The binder covers a surface of helices and loops on a PTS sugar transporter subunit IIA from Lactobacillaceae, where aromatic and aliphatic side chains lie among charged and polar ones.

Target sequence: MTTKQHQVKKDKFQERLLTFFDSDNFVRSTNLNDINQIFDTVSYNFERQGVVQSDFKKRLYQREKMSSTAFGRIAIPYSLDISAQKSKGFIIINPHGIKWSDNNEVYLVIALAIDPNNKQLFREVFDELSDVVTDINNVTELIKCKNYSEFIVKLVELL

Starting binder, a nanobody: EVQLVESGGGLVQTGDSLRLSCAASGSIVRPKMMAWFRQAPGKQRELVARVIGKDFIDYADFAKVRFTISRDTAKQTVYLQMSSLRPEDTAVYYCAVLQFLDFYWGQGTQVTVSS

Modelled complex:
């Protein structure tokens, strides 16, 4: 793969990421310290934006009860009933730690809303995202990002 | 379409070991999680052990010391080695695969531990 071909691939992936993530759905805060506060924040914003229907918090908990969505220093919560109006991600970073449902402590949360009518686009983003975030060194790098722009740039760089 | 077939269950005595196997077939493409769950009579299904991504392994508290999950990616098979079995481990053990965000379940294999 030539340097120009590699850059074209990264540009296309970044375009897809910017469809899925946006700066309104990024929070870096030391005041969001547990899963309940995380789910409140995600649900409030996604419901206001028309991304999900009401009761999204309950559906997130329903999935969480099956098995923790935390692994290592990251959690990726979602609901089983894939019924969002839009596919969107919500990013939360607390460098001081977030107490999760299984006594794990995470520092990065990427919450997912999945639109059943656009699964293929979401799948392409998620496959690349999951490859990055299942490496603890990459998650440690992402936790250091101070804002949305830095996060997206770092995420593309780690591909 | 994913099919999961568990095997290795049976009747054993307290203190015995068992090895469960789960063979996955069909259209499995890079599953995000492979796991064992169990369900005792009158109780909810609960996680026993899971493998996430390449090498992240996680256990329920009751399983951390006595059970070991492993995977053979070439055979698309996941194993659960159970040691020092107790009557409270009696349950139907289910294999699960998370492909993308969809759960696929086996039909289960009965493990019965007598005192």
């Amino acid at each position: 793969m030539t340097t120009k071909q590699h850059q074209v691939k990264k540009d296309k992936f970044q375009e897809r990421l910017l469809t899925f993530f946006d700066s309104d759905n990024f929070v870096r805060s030391t005041n969001l310290n547990d899963i309940n506060q995380i789910f409140d924040t995600v649900s409030y914003n996604f419901e206001r934006q028309g991304v999900v229907q009401s009761d999204f918090k309950k559906r997130l908990y329903q999935r969480e009860k099956m098995s923790s969505t935390a692994f290592g220093r990251i959690a990726i919560p979602y609901s089983l009933d894939i019924s969002a109006q839009k596919s969107k991600g919500f990013i939360i970073i607390n460098p001081h730690g977030i107490k999760w449902s299984d006594n794990n402590e995470v520092y990065l949360v990427i919450a997912l809303a999945i639109d059943p009518n656009n699964k293929q686009l979401f799948r392409e983003v998620f496959d690349e995202l999951s490859d990055v975030v299942t490496d603890i060194n990459n998650v440690t790098e992402l936790i250091k990002c101070k804002n949305y722009s830095e996060f997206i740039v770092k995420l593309v760089e780690l591909l | 379409e994913v099919q999961l077939v568990e095997s290795g269950g049976g009747l054993v005595q307290t203190g015995d070991s068992l090895r469960l196997s789960c063979a996955a077939s069909g259209s499995i493409v890079r599953p995000k999680m492979m796991a064992w769950f169990r369900q005792a009579p009158g109780k909810q299904r609960e996680l026993v052990a899971r493998v996430i991504g390449k090498d992240f392994i996680d256990y329920a508290d009751f399983a951390k010391v006595r059970f070991t999950i492993s995977r053979d990616t070439a055979k698309q098979t996941v194993y659960l080695q159970m040691s020092s079995l107790r009557p409270e481990d009696t349950a139907v053990y289910y294999c699960a695969v998370l492909q993308f965000l969809d759960f696929y379940w086996g039909q289960g294999t009965q493990v019965t531990v007598s005192s």

The structures are computed, and the effect of each change is inferred from them rather than measured. Numbering runs sequentially along each chain and follows no antibody scheme.

At the outset, the binder's CDR1 forms salt bridges from Arg30 to target Asp131 and from Lys32 to target Asp127. CDR2 meets the target loop around Phe71, while CDR3 reaches from target Arg63 and Met66 to Tyr78, Phe122 and Phe126. Each mutant is made from, and compared with, the best design so far, called the working design.

The first mutant, Ile52→Val/Gln99→Leu, is a better predicted binder and becomes the working design. Valine rests against target Phe71 as isoleucine did, and position 99 has no lasting target contact before or after. Binder Phe100 gains contact with target Lys119, but neither change can be credited individually.

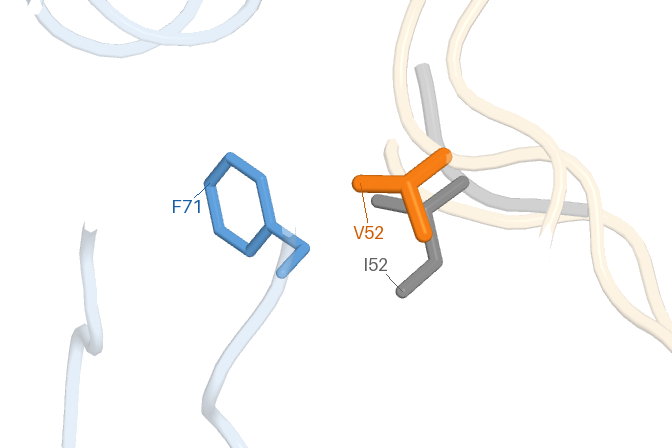
Ile52→Val is shown beside target Phe71, with the old side chain gray, the new one orange and the target's residues blue. In every panel, a dashed line is a polar contact in that particular model; only those that persist from model to model count as bonds in the text.

Arg30→Tyr/Phe100→Met ranks about level with the working design and is not kept. Tyr30 gives up the salt bridge to target Asp131, and Met100 touches only target Phe126, where phenylalanine also reached Lys119, Phe122 and Arg123. Binder Lys32 now pairs with Asp131, which may offset the losses.

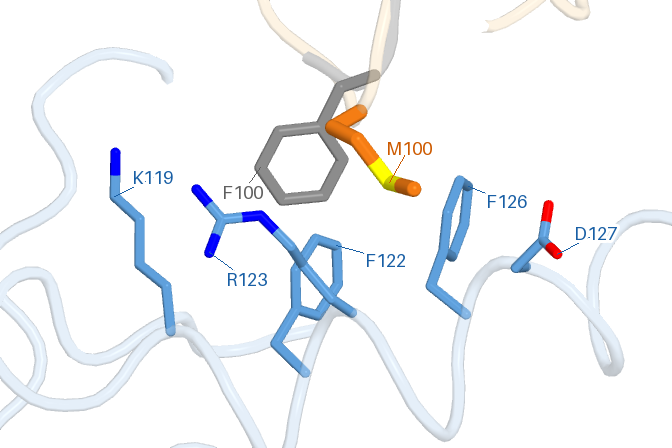
Phe100→Met is shown with target Lys119, Phe122, Arg123 and Phe126.

With Leu98→Arg/Phe103→Val, predicted binding is far weaker, and the mutant is discarded. Leu98 grazed target Arg63 and Tyr78, while Phe103 lay against target Arg63 and Met66. The mutant cannot be placed reliably on the target, so repulsion from Arg63 and loss of aromatic packing remain only possible explanations.

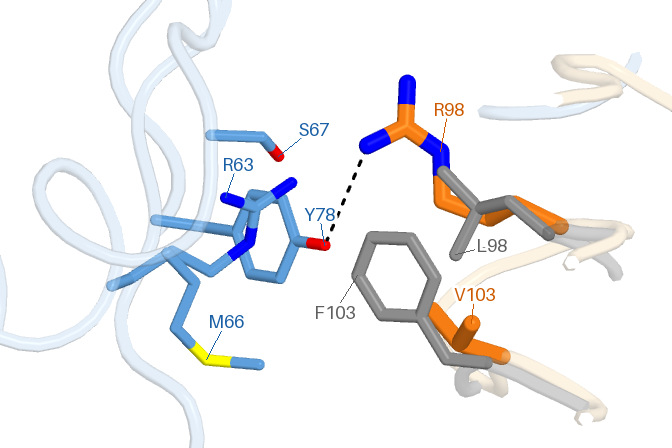
Leu98→Arg and Phe103→Val appear with target Arg63, Met66, Ser67 and Tyr78.

Phe56→Tyr/Leu101→Gly leaves predicted affinity about the same and is not adopted. Glycine loses leucine's packing against target Tyr78, Ile114, Phe122 and Phe126, but its backbone hydrogen-bonds to Tyr78. Tyr56 stays on target Phe71 and Gly72 and adds a hydrogen bond to Asn104. These bonds, with shifts elsewhere, may compensate for the missing side chain.

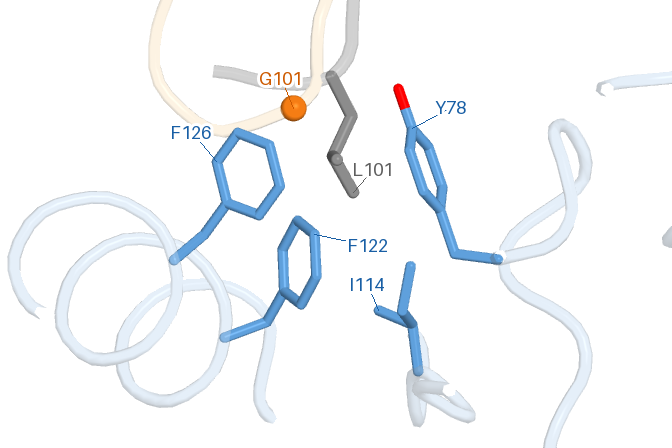
Leu101→Gly is shown with target Tyr78, Ile114, Phe122 and Phe126.

Phe56→Tyr alone also ranks about the same, so phenylalanine stays. Either ring covers target Phe71 and Gly72. The hydroxyl bonds to the Gly72 backbone, perhaps merely replacing a similar bond to water.

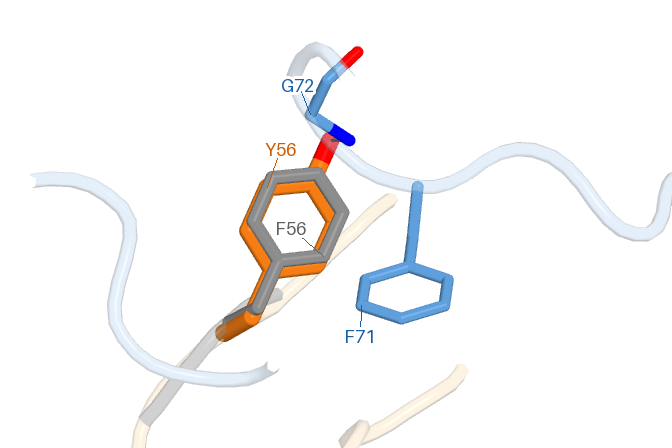
Phe56→Tyr is shown beside target Phe71 and Gly72.

Gly53→Asn/Leu98→Gly is expected to reduce affinity and is set aside. In CDR2, Asn53 turns a glancing contact with target Thr134 into packing and a hydrogen bond, while Gly98 loses leucine's light contact with target Arg63 and Tyr78. Glycine may loosen CDR3, although either change could be responsible.

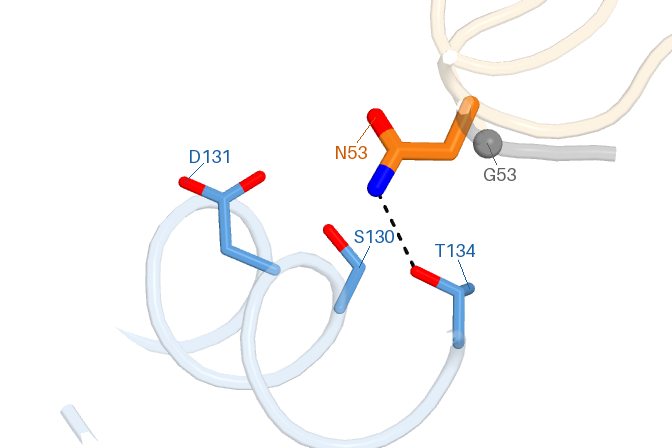
Gly53→Asn appears with target Ser130, Asp131 and Thr134.

Arg30→Lys makes little difference to predicted binding, and arginine is retained. Both side chains are long and positively charged, and both form the salt bridge to target Asp131.

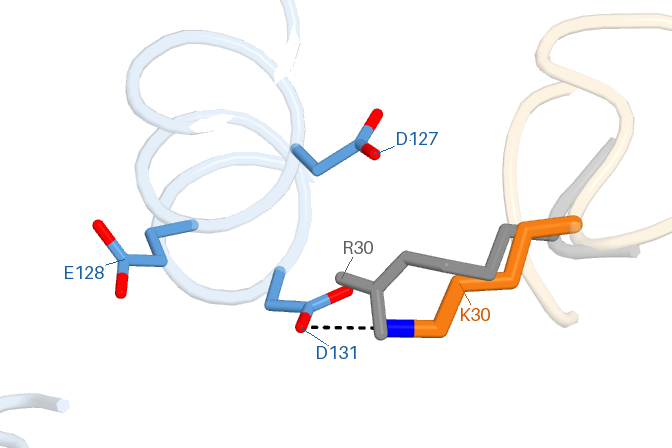
Arg30→Lys is shown with target Asp127, Glu128 and Asp131.

With Lys32→Phe, predicted affinity rises sharply, and the change joins the working design. Lysine lay against target Phe126 and paired with Asp127. Phenylalanine gives up that salt bridge but keeps Phe126 and adds target Phe71, Ser130 and Thr134. A ring probably suits this partly aromatic patch because it buries nonpolar surface without the cost of stripping water from a charge. In CDR3, Phe100 gains contact with target Ile114, and the Leu101 backbone bonds to target Tyr78.

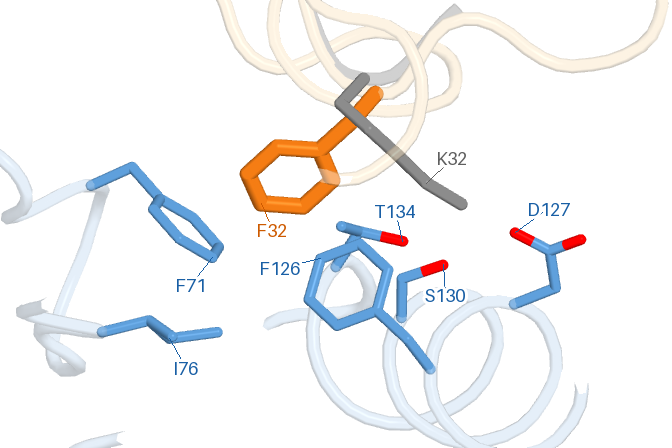
Lys32→Phe is shown among target Phe71, Phe126, Asp127, Ser130 and Thr134.

On this new background, Phe56→Tyr leaves the ranking essentially unchanged and is not kept. The ring keeps its contacts and the hydroxyl again reaches the backbone of target Gly72, while binder Phe100 loses touch with target Ile114.

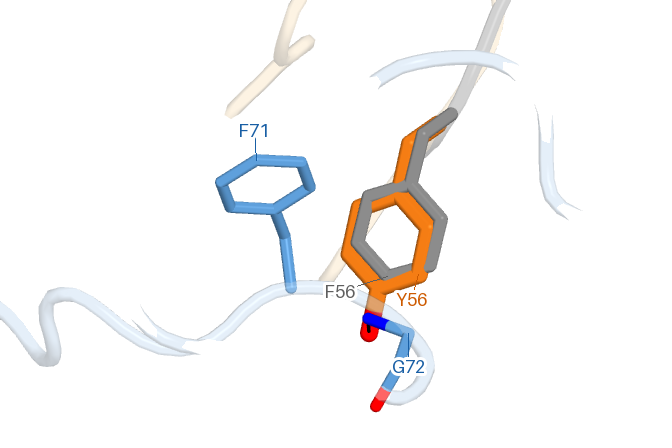
Phe56→Tyr appears with target Phe71 and Gly72.

Leu98→Phe is a far poorer predicted binder, so leucine remains. The ring only brushes target Arg63, and the light contact with Tyr78 disappears. Binder Leu101 loses its bond to target Tyr78 and its packing against Phe126, and binder Phe100 leaves target Lys119. This suggests that leucine at 98 helps position CDR3, despite making little contact itself.

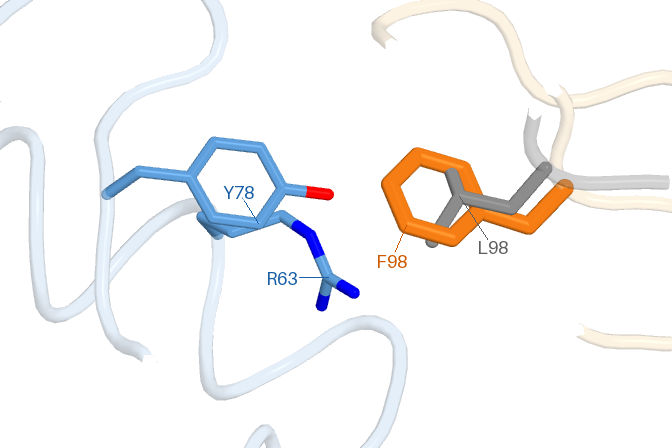
Leu98→Phe is shown beside target Arg63 and Tyr78.

Leu101→Phe ranks lower and is dropped. The ring retains packing against target Tyr78, Leu112, Ile114 and Phe126 and adds Phe122. However, the backbone bond to Tyr78 is lost, as is binder Phe100's contact with Ile114. The extra bulk may shift the loop out of its favored position.

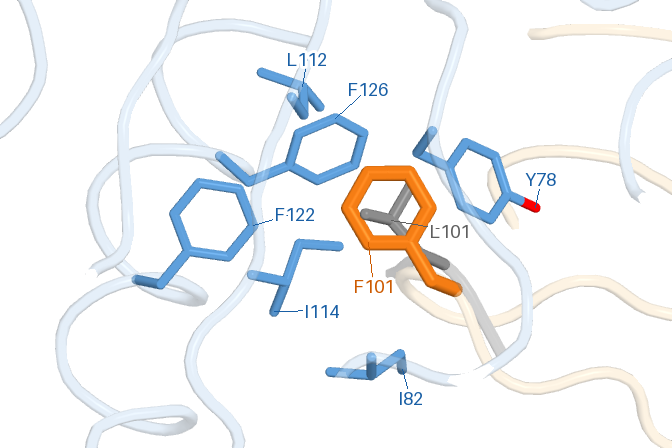
Leu101→Phe appears among target Tyr78, Leu112, Ile114, Phe122 and Phe126.

Phe100→Tyr is expected to enhance affinity and is carried forward. The ring still lies along target Phe122, Arg123 and Phe126, exchanging contacts with Ile114 and Lys119 for packing and a hydrogen bond with Asp127. Tyrosine plausibly suits this helix by offering both an aromatic face and a donor for the carboxylate that binder Lys32 once engaged.

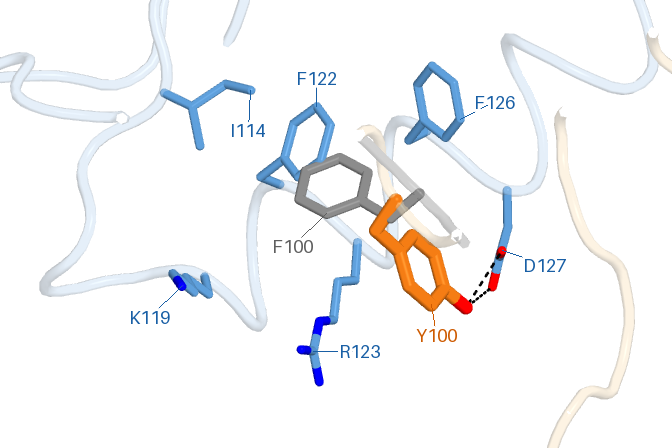
Phe100→Tyr is shown with target Ile114, Lys119, Phe122, Arg123, Phe126 and Asp127.

With Leu101→Val, predicted affinity falls, and leucine stays. Valine preserves the backbone bond to target Tyr78 and the packing against Tyr78 and Phe122, but touches Ile114 in place of Phe126. Shorter reach may not be the whole explanation, since glycine was tolerated in an earlier double mutant. Valine's branching near the backbone, or the altered neighbors at 32 and 100, may also matter.

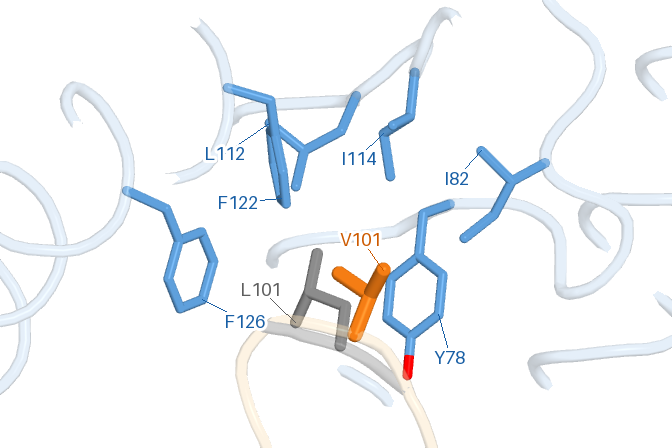
Leu101→Val is shown with target Tyr78, Ile114, Phe122 and Phe126.

Arg30→Lys, tried on the current working design, again ranks about the same and is not adopted. Lysine keeps the salt bridge to target Asp131, rests against Asp127 and Asp131, and bonds to the Asp127 backbone. The added contacts bring no evident predicted benefit.

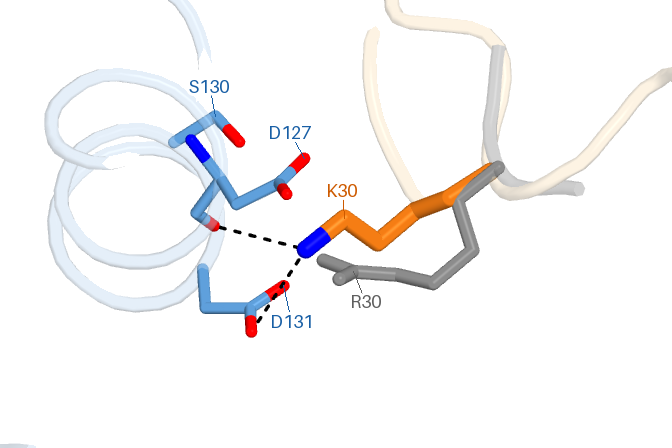
Arg30→Lys appears with target Asp127, Ser130 and Asp131.

Phe56→Tyr once more leaves predicted binding much as it was, and the working design is unaltered. Packing against target Phe71 and Gly72 persists, and the hydrogen bond to the Gly72 backbone again seems to add little.

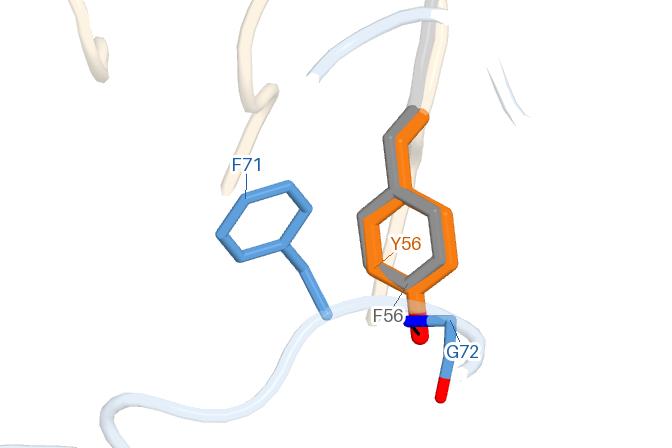
Phe56→Tyr is drawn next to target Phe71 and Gly72.

Arg50→Trp gives weaker predicted binding and is rejected. In CDR2, arginine hydrogen-bonds to the backbone of target Ser68 and Ala70, whereas tryptophan finds no stable contact. Target Thr134 also parts from binder Phe32 and, with Ile136, meets binder Phe56. A rigid indole probably cannot reproduce the bonds made by arginine's flexible, donor-rich side chain.

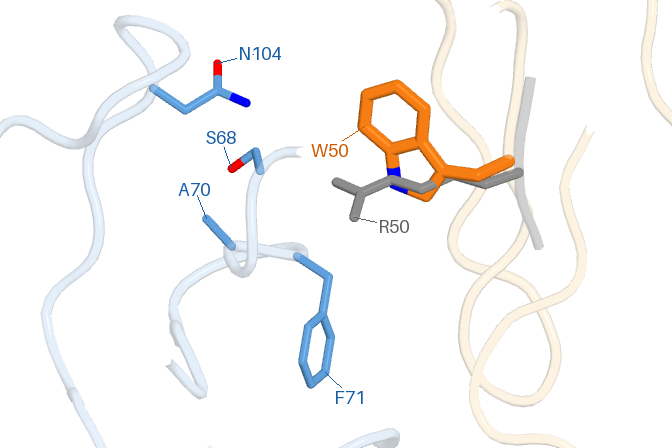
Arg50→Trp is shown with target Ser68, Ala70, Phe71 and Asn104.

The best design overall carries Lys32→Phe/Ile52→Val/Gln99→Leu/Phe100→Tyr. It ranks far higher than the start, and its interface is predicted with confidence.

Final sequence: EVQLVESGGGLVQTGDSLRLSCAASGSIVRPFMMAWFRQAPGKQRELVARVVGKDFIDYADFAKVRFTISRDTAKQTVYLQMSSLRPEDTAVYYCAVLLYLDFYWGQGTQVTVSS

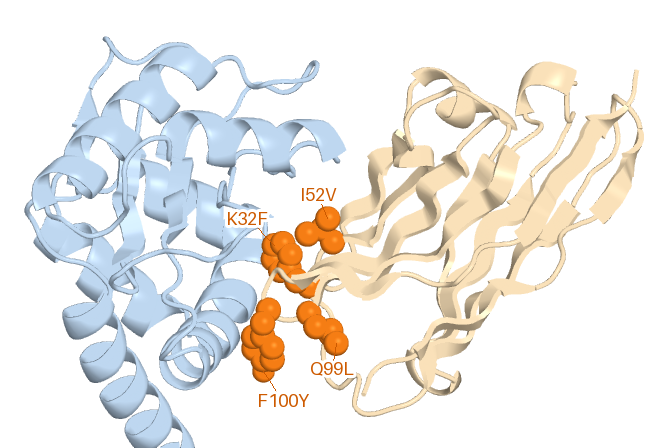
The final complex is shown with the target pale blue, the binder pale orange and the side chains that differ from the start as orange spheres.

Against this target, the predictions favor phenylalanine at binder position 32, spanning target Phe71 and Phe126, and tyrosine at 100, lying along the helix and bonding to target Asp127. They favor arginine at 50 for the target loop's backbone, leucine at 101 against target Tyr78, Phe122 and Phe126, and leucine at 98, apparently to support CDR3. Binder Val52 and Leu99 are supported only as a pair. Binder Phe103 covers target Arg63, Met66 and Leu80, though its contribution is never isolated.

Position 56 accepts phenylalanine or tyrosine, and position 30 arginine or lysine, so an extra hydrogen bond need not raise predicted affinity. The changes to avoid are tryptophan at 50, phenylalanine or valine at 101, and phenylalanine at 98, where arginine and glycine also appear only in lower-ranked double mutants.